# Variants of a minibinder against a CHC2-type zinc finger protein

The target was the zinc finger CHC2-type domain-containing protein from Mucilaginibacter.

Target sequence: MSASHSLSPVQADLVRIVSKYVLLEESRRNLKGRCPFHKDQATSLMVSPEKNIFQCFGCGKGGGPVEFVMAIEHKTREEAIQMIAASHA

Starting binder: SLARDEADLARAQRLFARIIRAARKIPGGISKRGKKLAEDLKSILMTYMPSQYAEFKSLMKDFKAEVFDGMSDEQKKEFLADEKEIMALLAAQ

Computed backbone of the complex, before any changes:
Amino acid sequence: MSASHSLSPVQADLVRIVSKYVLLEESRRNLKGRCPFHKDQATSLMVSPEKNIFQCFGCGKGGGPVEFVMAIEHKTREEAIQMIAASHA
Amino acid sequence: SLARDEADLARAQRLFARIIRAARKIPGGISKRGKKLAEDLKSILMTYMPSQYAEFKSLMKDFKAEVFDGMSDEQKKEFLADEKEIMALLAAQ
Repeated sequence: MSASHSLSPVQADLVRIVSKYVLLEESRRNLKGRCPFHKDQATSLMVSPEKNIFQCFGCGKGGGPVEFVMAIEHKTREEAIQMIAASHA
Repeated sequence: SLARDEADLARAQRLFARIIRAARKIPGGISKRGKKLAEDLKSILMTYMPSQYAEFKSLMKDFKAEVFDGMSDEQKKEFLADEKEIMALLAAQ
């Protein structure tokens, strides 16, 4: 169990964050879309709302909200955390 | 611990992504049936619960039947190693 302050940026709603960059469609209990981290000709990116994680099965990139923002915005971990916190303020 | 379990699951996801990349390069690409099996396997990995081990193993066997023979010898060696590690990681959950 994460600490009580786990309502921090690491637990921000990943679906909402990814949706700003990627058109997501339903796939059973997950969402899928075109990966923004490589030249994806398929829908290789998967997002689990239940686990609040993403994984690209084309390029291998994955993680939570912080990892996604780090990758898409080219930020350090600290910068991504601050960006997520600001967007939820 | 839960942190170790999450790291192991993430590695299993990355290893399966590597298998998918290799399978996409086989002559003719992945068949329609192979693509459906891959979607089911990915879905299980994204929300994996230990109760799904037997289902995952069965689907992986079927997926392997769709792609393995089309792989080069080098790709086959990598597939077998990755498959073994994935199954070990999931079994440890």

Every structure and binding outcome described here was predicted by computation rather than measured.

## Step 1: tyrosine in place of Gln13, leucine in place of Ser43

Together, these mutations to the starting design gave a poorer predicted binder. The binder's Gln13, on helix 1, had rested against target Gln55 and Phe57, whereas tyrosine met target Ile53 and Gln55. On helix 2, leucine leaned on target Arg28 but lacked serine's hydrogen bond to target Asn30. Binder Arg24 also lost its bond to target Ser44. The starting design remained the parent, the basis for the next variant.

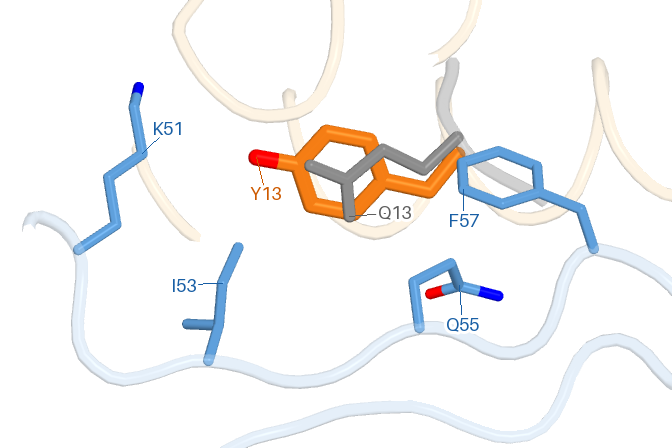
Tyrosine (orange) in place of Gln13 (gray), with target Lys51, Ile53, Gln55 and Phe57 (blue). Here and below, any dashes link polar atoms that lie close in one sampled model; some don't hold up in repeat predictions, and the text doesn't count them.

## Step 2: tyrosine in place of Gln13

Alone, the tyrosine was also expected to hurt, and it was dropped. It again exchanged target Phe57 for Ile53 while staying against Gln55. A rigid ring may fit this strand surface less well than a flexible side chain.

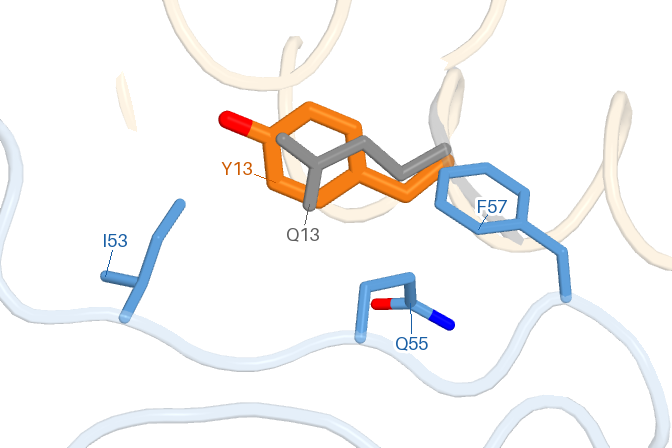
Tyrosine in place of Gln13, with target Ile53, Gln55 and Phe57.

## Step 3: histidine in place of Arg14

This helix 1 variant was less likely to bind, by the model, and was set aside. Both side chains only grazed target Gln55 and Gly60, so the contacts did not explain the decline.

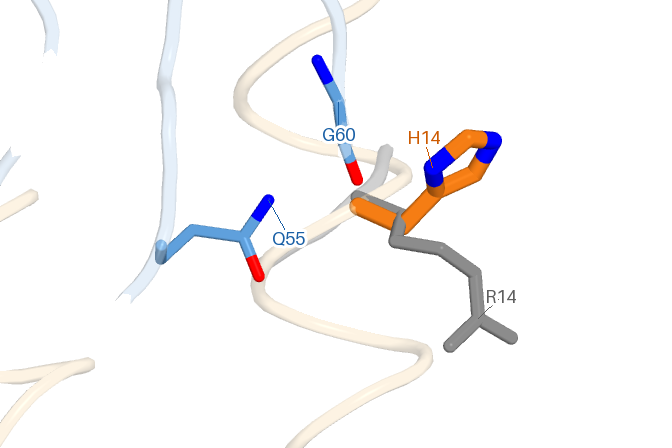
Histidine in place of Arg14, with target Gln55 and Gly60.

## Step 4: asparagine in place of Thr47

Predicted binding was essentially unchanged by this helix 2 mutation. Threonine had skimmed target Asn30, Ser48, Glu50 and Lys51, while asparagine lay against target Arg29 and hydrogen-bonded to Asn30 and Ser48. The new bonds may only have repaid the cost of displacing water. Threonine was retained.

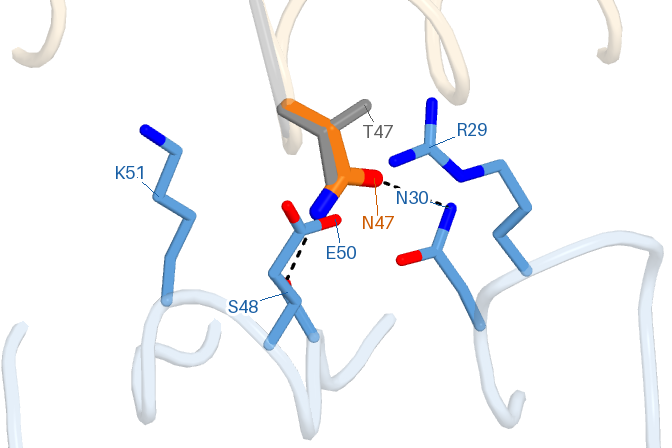
Asparagine in place of Thr47, with target Arg29, Asn30, Ser48, Glu50 and Lys51.

## Step 5: tyrosine in place of Phe16, leucine in place of Glu39

The pair made a far poorer predicted binder and was discarded. In the parent, Phe16 on helix 1 lay against target Phe57, and Glu39 on helix 2 lightly touched target Ser27 and Lys32. The variant could not be placed reliably on the target, and the effects of the added hydroxyl and the lost charge could not be separated.

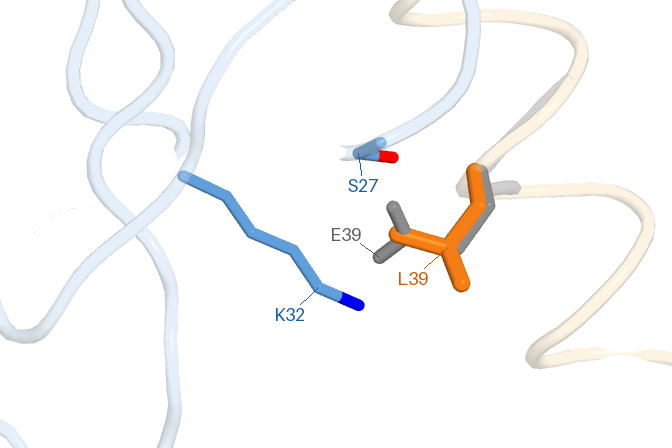
Leucine in place of Glu39, overlaid on the parent's pose, with target Ser27 and Lys32.

## Step 6: phenylalanine in place of Arg21, asparagine in place of Glu39

These mutations were expected to hurt greatly, and neither was kept. From helix 1, Arg21 had hydrogen-bonded to the backbone of target loop residues Gly58 and Cys59. Phenylalanine, whose ring cannot donate such bonds, found no lasting contact. Asparagine stayed at the margin of the interface, like the glutamate before it. Losing the loop anchor was a plausible cause, although it was not tested alone.

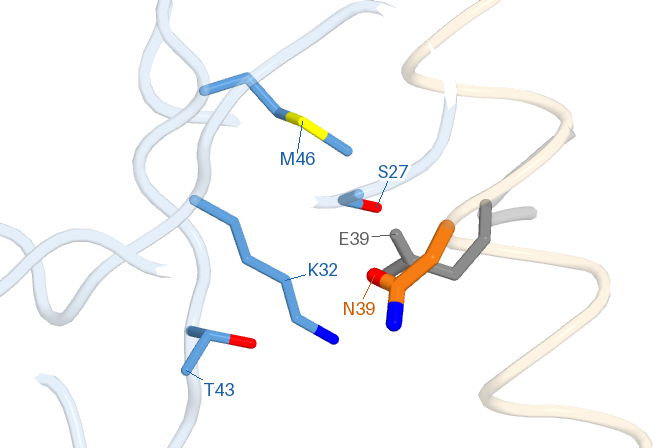
Asparagine in place of Glu39, with target Ser27, Lys32, Thr43 and Met46.

## Step 7: alanine in place of both Asp40 and Ser43

With both helix 2 side chains trimmed, the design was less likely to bind, by the model. The salt bridge from Asp40 to target Arg28 disappeared, as did the hydrogen bond from Ser43 to target Asn30. Either loss could have been responsible, and the parent stood.

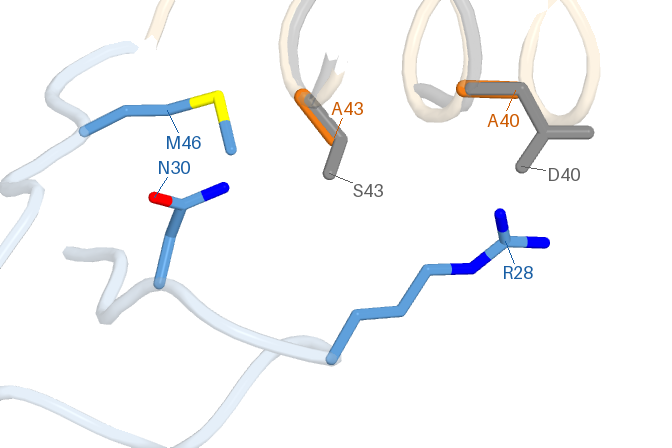
Alanines in place of Asp40 and Ser43, with target Arg28, Asn30 and Met46.

## Step 8: threonine in place of Gln13

Threonine gave a poorer predicted binder and was not adopted. It met target Gln55 and Phe57 as glutamine had, and binder Thr47 gained a hydrogen bond to target Arg29, so the contacts offered no clear cause. A short, beta-branched residue may suit this helical position less well.

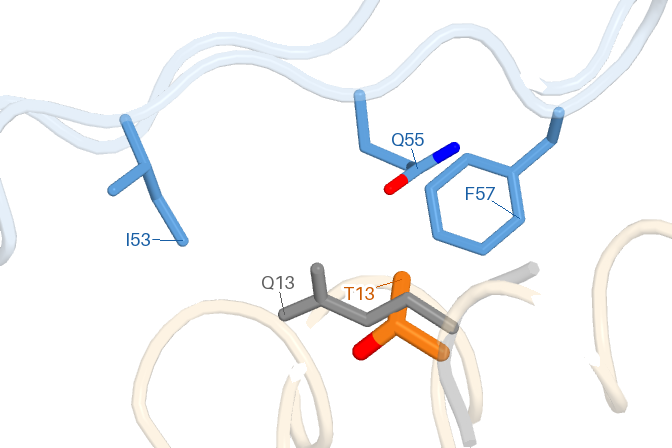
Threonine in place of Gln13, with target Ile53, Gln55 and Phe57.

## Step 9: tyrosine in place of Arg14

This mutation was expected to hurt, so arginine stayed. The ring settled against target Gly60, which arginine had hardly reached. Since histidine had also fared worse, arginine's charge or its preference for helices may have mattered more than direct contact.

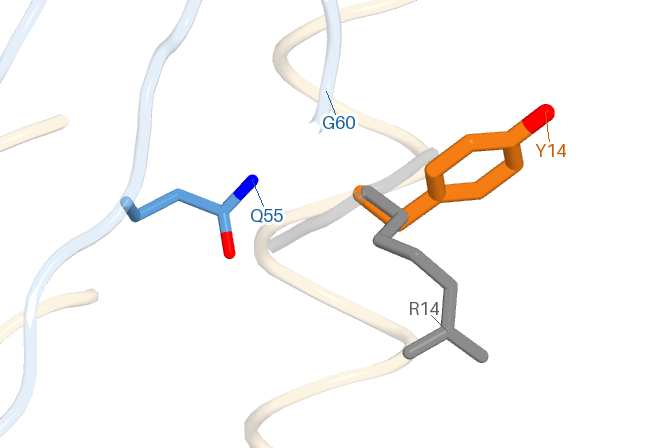
Tyrosine in place of Arg14, with target Gln55 and Gly60.

## Step 10: valine in place of Lys42

By the model, this helix 2 variant was far less likely to bind, and it was rejected. Valine still contacted target Met46 and Phe57, and binder Ile20 now pressed on that ring too, leaving the large drop unexplained by the contacts. Lysine's long aliphatic stem may cover this hydrophobic patch better, and valine generally favors helices less.

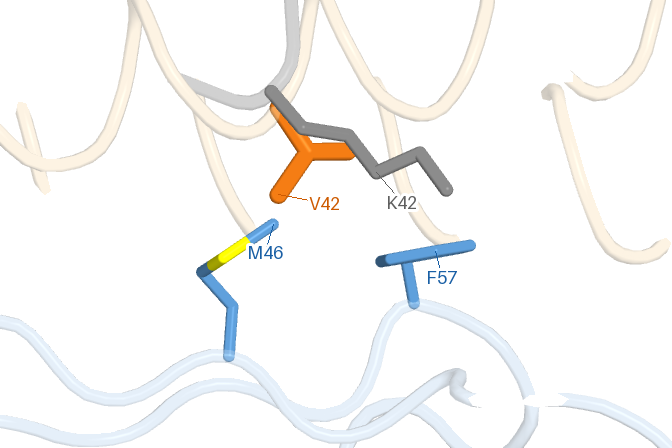
Valine in place of Lys42, with target Met46 and Phe57.

## Step 11: glutamine in place of Met46

Glutamine produced a much poorer predicted binder and was abandoned. The binder's Met46, on helix 2, had nestled among target Met46, Val47, Ser48, Ile53, Phe54, Gln55 and Phe57, mostly strand residues. The variant had no dependable binding geometry. Glutamine is close to methionine in size, so its polarity was the likelier problem.

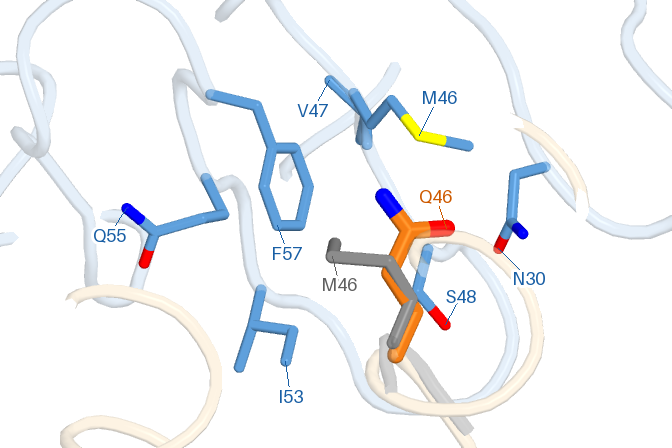
Glutamine in place of binder Met46, overlaid on the parent's pose, with target Asn30, Met46, Val47, Ser48, Ile53, Gln55 and Phe57.

## Step 12: glutamate in place of Met49

Glutamate produced a much better predicted binder, which became the parent. In this binder loop, methionine had merely brushed target Lys51, whereas glutamate formed a salt bridge with it. Binder Thr47 also came to rest on target Arg29. Offering the lysine an opposite charge, instead of a little-used hydrophobic group, probably accounted for the gain.

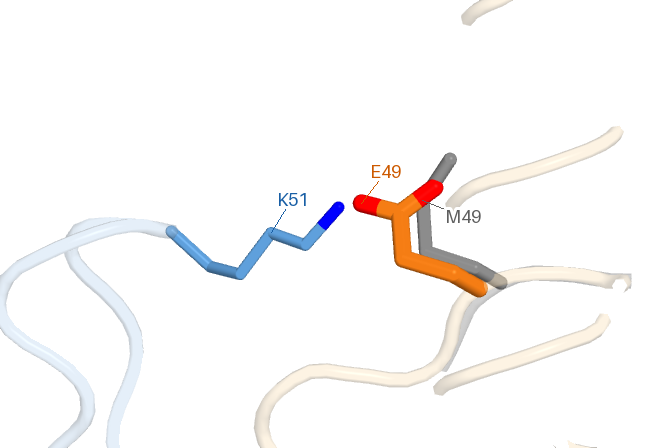
Glutamate in place of Met49, with target Lys51.

## Step 13: glutamine in place of Asp40

Made in the new parent, this mutation was expected to hurt and was not retained. Aspartate had paired with target Arg28, while the neutral amide held no stable contact. This single mutation suggested that the salt bridge mattered in its own right.

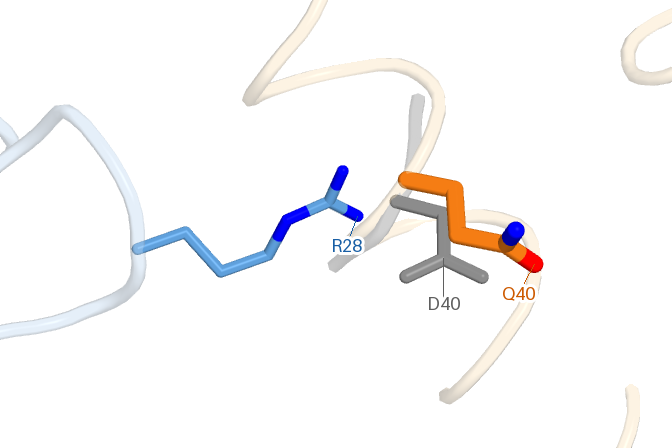
Glutamine in place of Asp40, with target Arg28.

## Step 14: arginine in place of Gln13

The arginine variant was more likely to bind, by the model, and was carried forward. Its contacts shifted from target Gln55 and Phe57 to Ile53 and Gln55. Tyrosine had made the same shift with the opposite outcome, so the benefit may have come from arginine's charge or flexible reach.

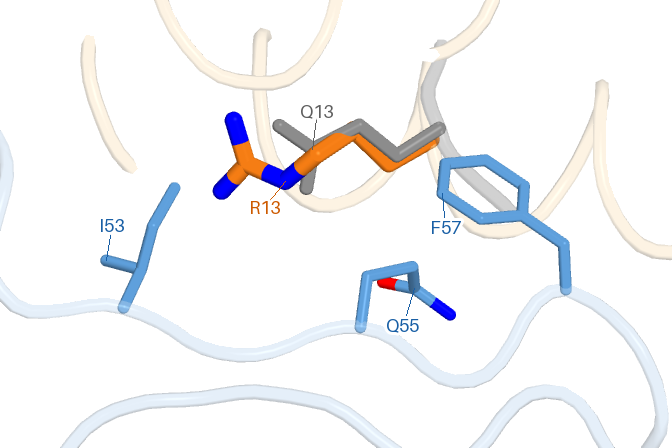
Arginine in place of Gln13, with target Ile53, Gln55 and Phe57.

## Step 15: glutamate in place of Met46

This mutation was expected to hurt severely, and methionine was kept. Its broad contact with the target strands gave way to a complex that could not be modelled with confidence. Burying a carboxylate beside target Ile53 and Phe57 would presumably be costly.

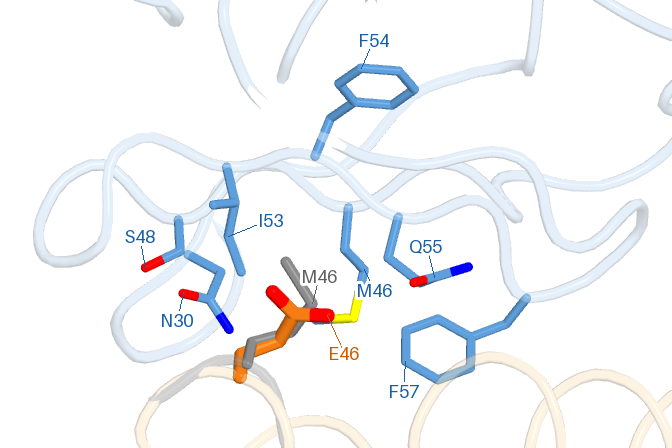
Glutamate in place of binder Met46, with target Asn30, Met46, Ser48, Ile53, Phe54, Gln55 and Phe57.

## Step 16: asparagine in place of Met46

Asparagine left the design far less likely to bind, by the model, and the parent was unchanged. Again no trustworthy arrangement emerged. Shorter and more polar than methionine, asparagine reinforced the inference that this part of the target needed a nonpolar partner.

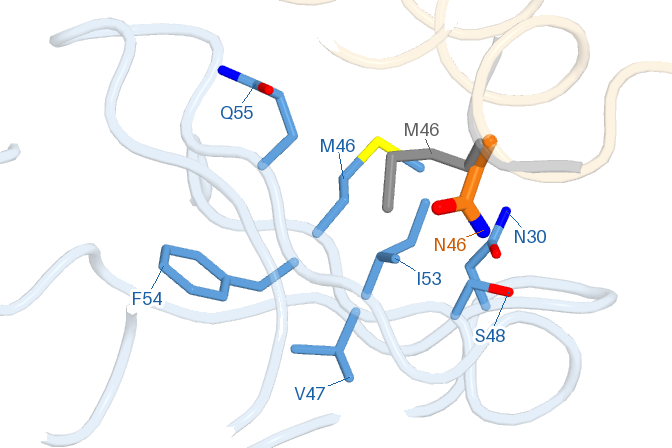
Asparagine in place of binder Met46, overlaid on the parent's pose, with target Asn30, Met46, Val47, Ser48, Ile53, Phe54 and Gln55.

## Step 17: alanine in place of Lys36, asparagine in place of Ser43

This helix 2 pair was expected to help, and both mutations entered the parent. Neither residue at position 36 engaged the target consistently. Ser43 had by now only a glancing contact with target Asn30 and Met46, whereas asparagine hydrogen-bonded to target Ser27 and Asn30 and lay against target Arg28 and Met46. Binder Glu39 gained a hydrogen bond to target Ser27, and binder Thr47 traded packing for a hydrogen bond with target Arg29. The amide's longer reach offered an explanation, but a contribution from alanine could not be excluded.

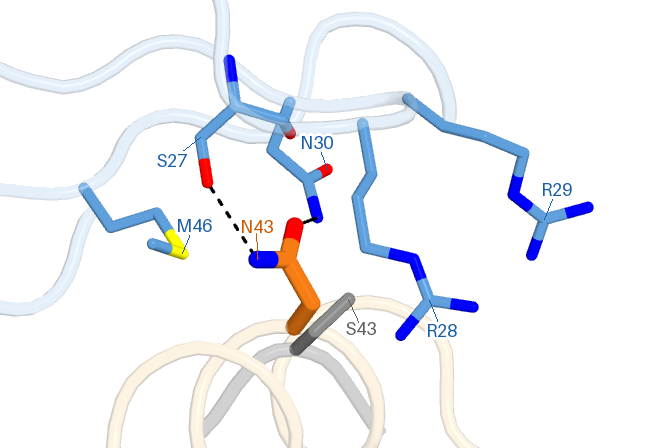
Asparagine in place of Ser43, with target Ser27, Arg28, Arg29, Asn30 and Met46.

## Step 18: leucine in place of Ala17, threonine in place of Glu39

The result was a poorer predicted binder, which was not pursued. On helix 1, leucine kept alanine's contact with target Phe57 and added Gly58, but binder Phe16 parted from target Phe57, and binder Arg24 lost its bond to target Ser44. Threonine lacked glutamate's hydrogen bond to target Ser27 and salt bridge with target Lys32. Crowding by leucine, the lost polar contacts, or both may have been responsible.

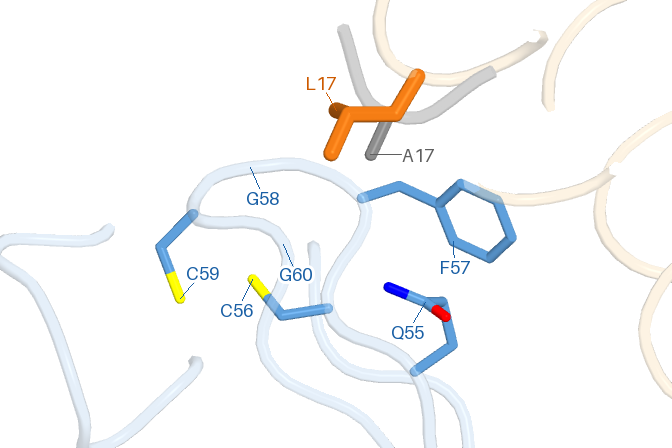
Leucine in place of Ala17, with target Gln55 through Gly60.

## Step 19: methionine in place of Ile20

By the model, this helix 1 variant was about as likely to bind as the parent, which was retained. Both side chains scarcely reached target Phe57, and a new hydrogen bond from binder Arg24 to that residue's backbone brought no evident benefit.

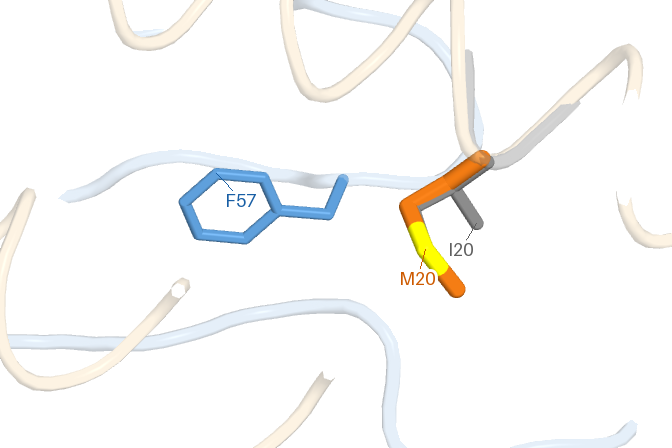
Methionine in place of Ile20, with target Phe57.

## The best design and what the predictions favored

The design from step 17 was the best overall and a far better predicted binder than the start. It carried arginine in place of Gln13, alanine in place of Lys36, asparagine in place of Ser43 and glutamate in place of Met49, and its interface was modelled with confidence.

Final binder: SLARDEADLARARRLFARIIRAARKIPGGISKRGKALAEDLKNILMTYEPSQYAEFKSLMKDFKAEVFDGMSDEQKKEFLADEKEIMALLAAQ

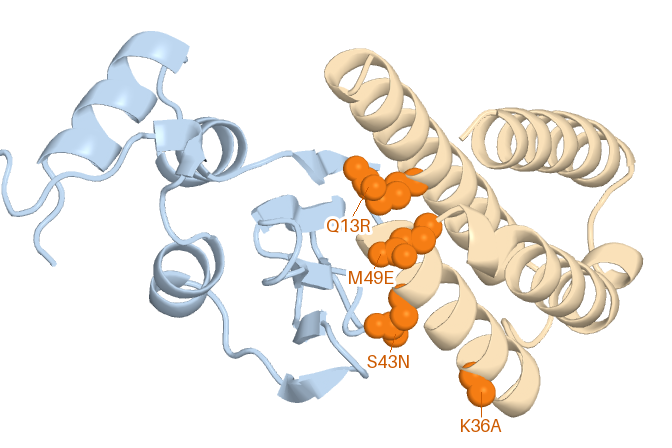
The final complex, with the target pale blue, the binder pale orange and side chains that differ from the start as orange spheres.

The predictions favored a hydrophobic center, with binder Met46 seated on the target strands and binder Phe16, Ala17 and the long stem of Lys42 gathered around target Phe57. Polar replacements for the methionine, and valine at position 42, were among the most damaging mutations. At binder positions 13 and 14, arginine was preferred to the rings tried.

Around that center, the predictions favored complementary polar groups, notably Asp40 opposite target Arg28 and glutamate at binder position 49. The latter bridged to target Lys51 when introduced, although in the final model it lay near the like-charged target Glu50 instead, leaving its role less certain. Paired mutations gave more tentative support to Arg21 against the target loop backbone, Glu39 beside target Ser27 and Lys32, and Asn43 between target Ser27 and Asn30. Extra contacts alone did not reliably improve predicted binding, and the favored designs kept the nonpolar center intact while matching the charges and hydrogen bonds at its rim.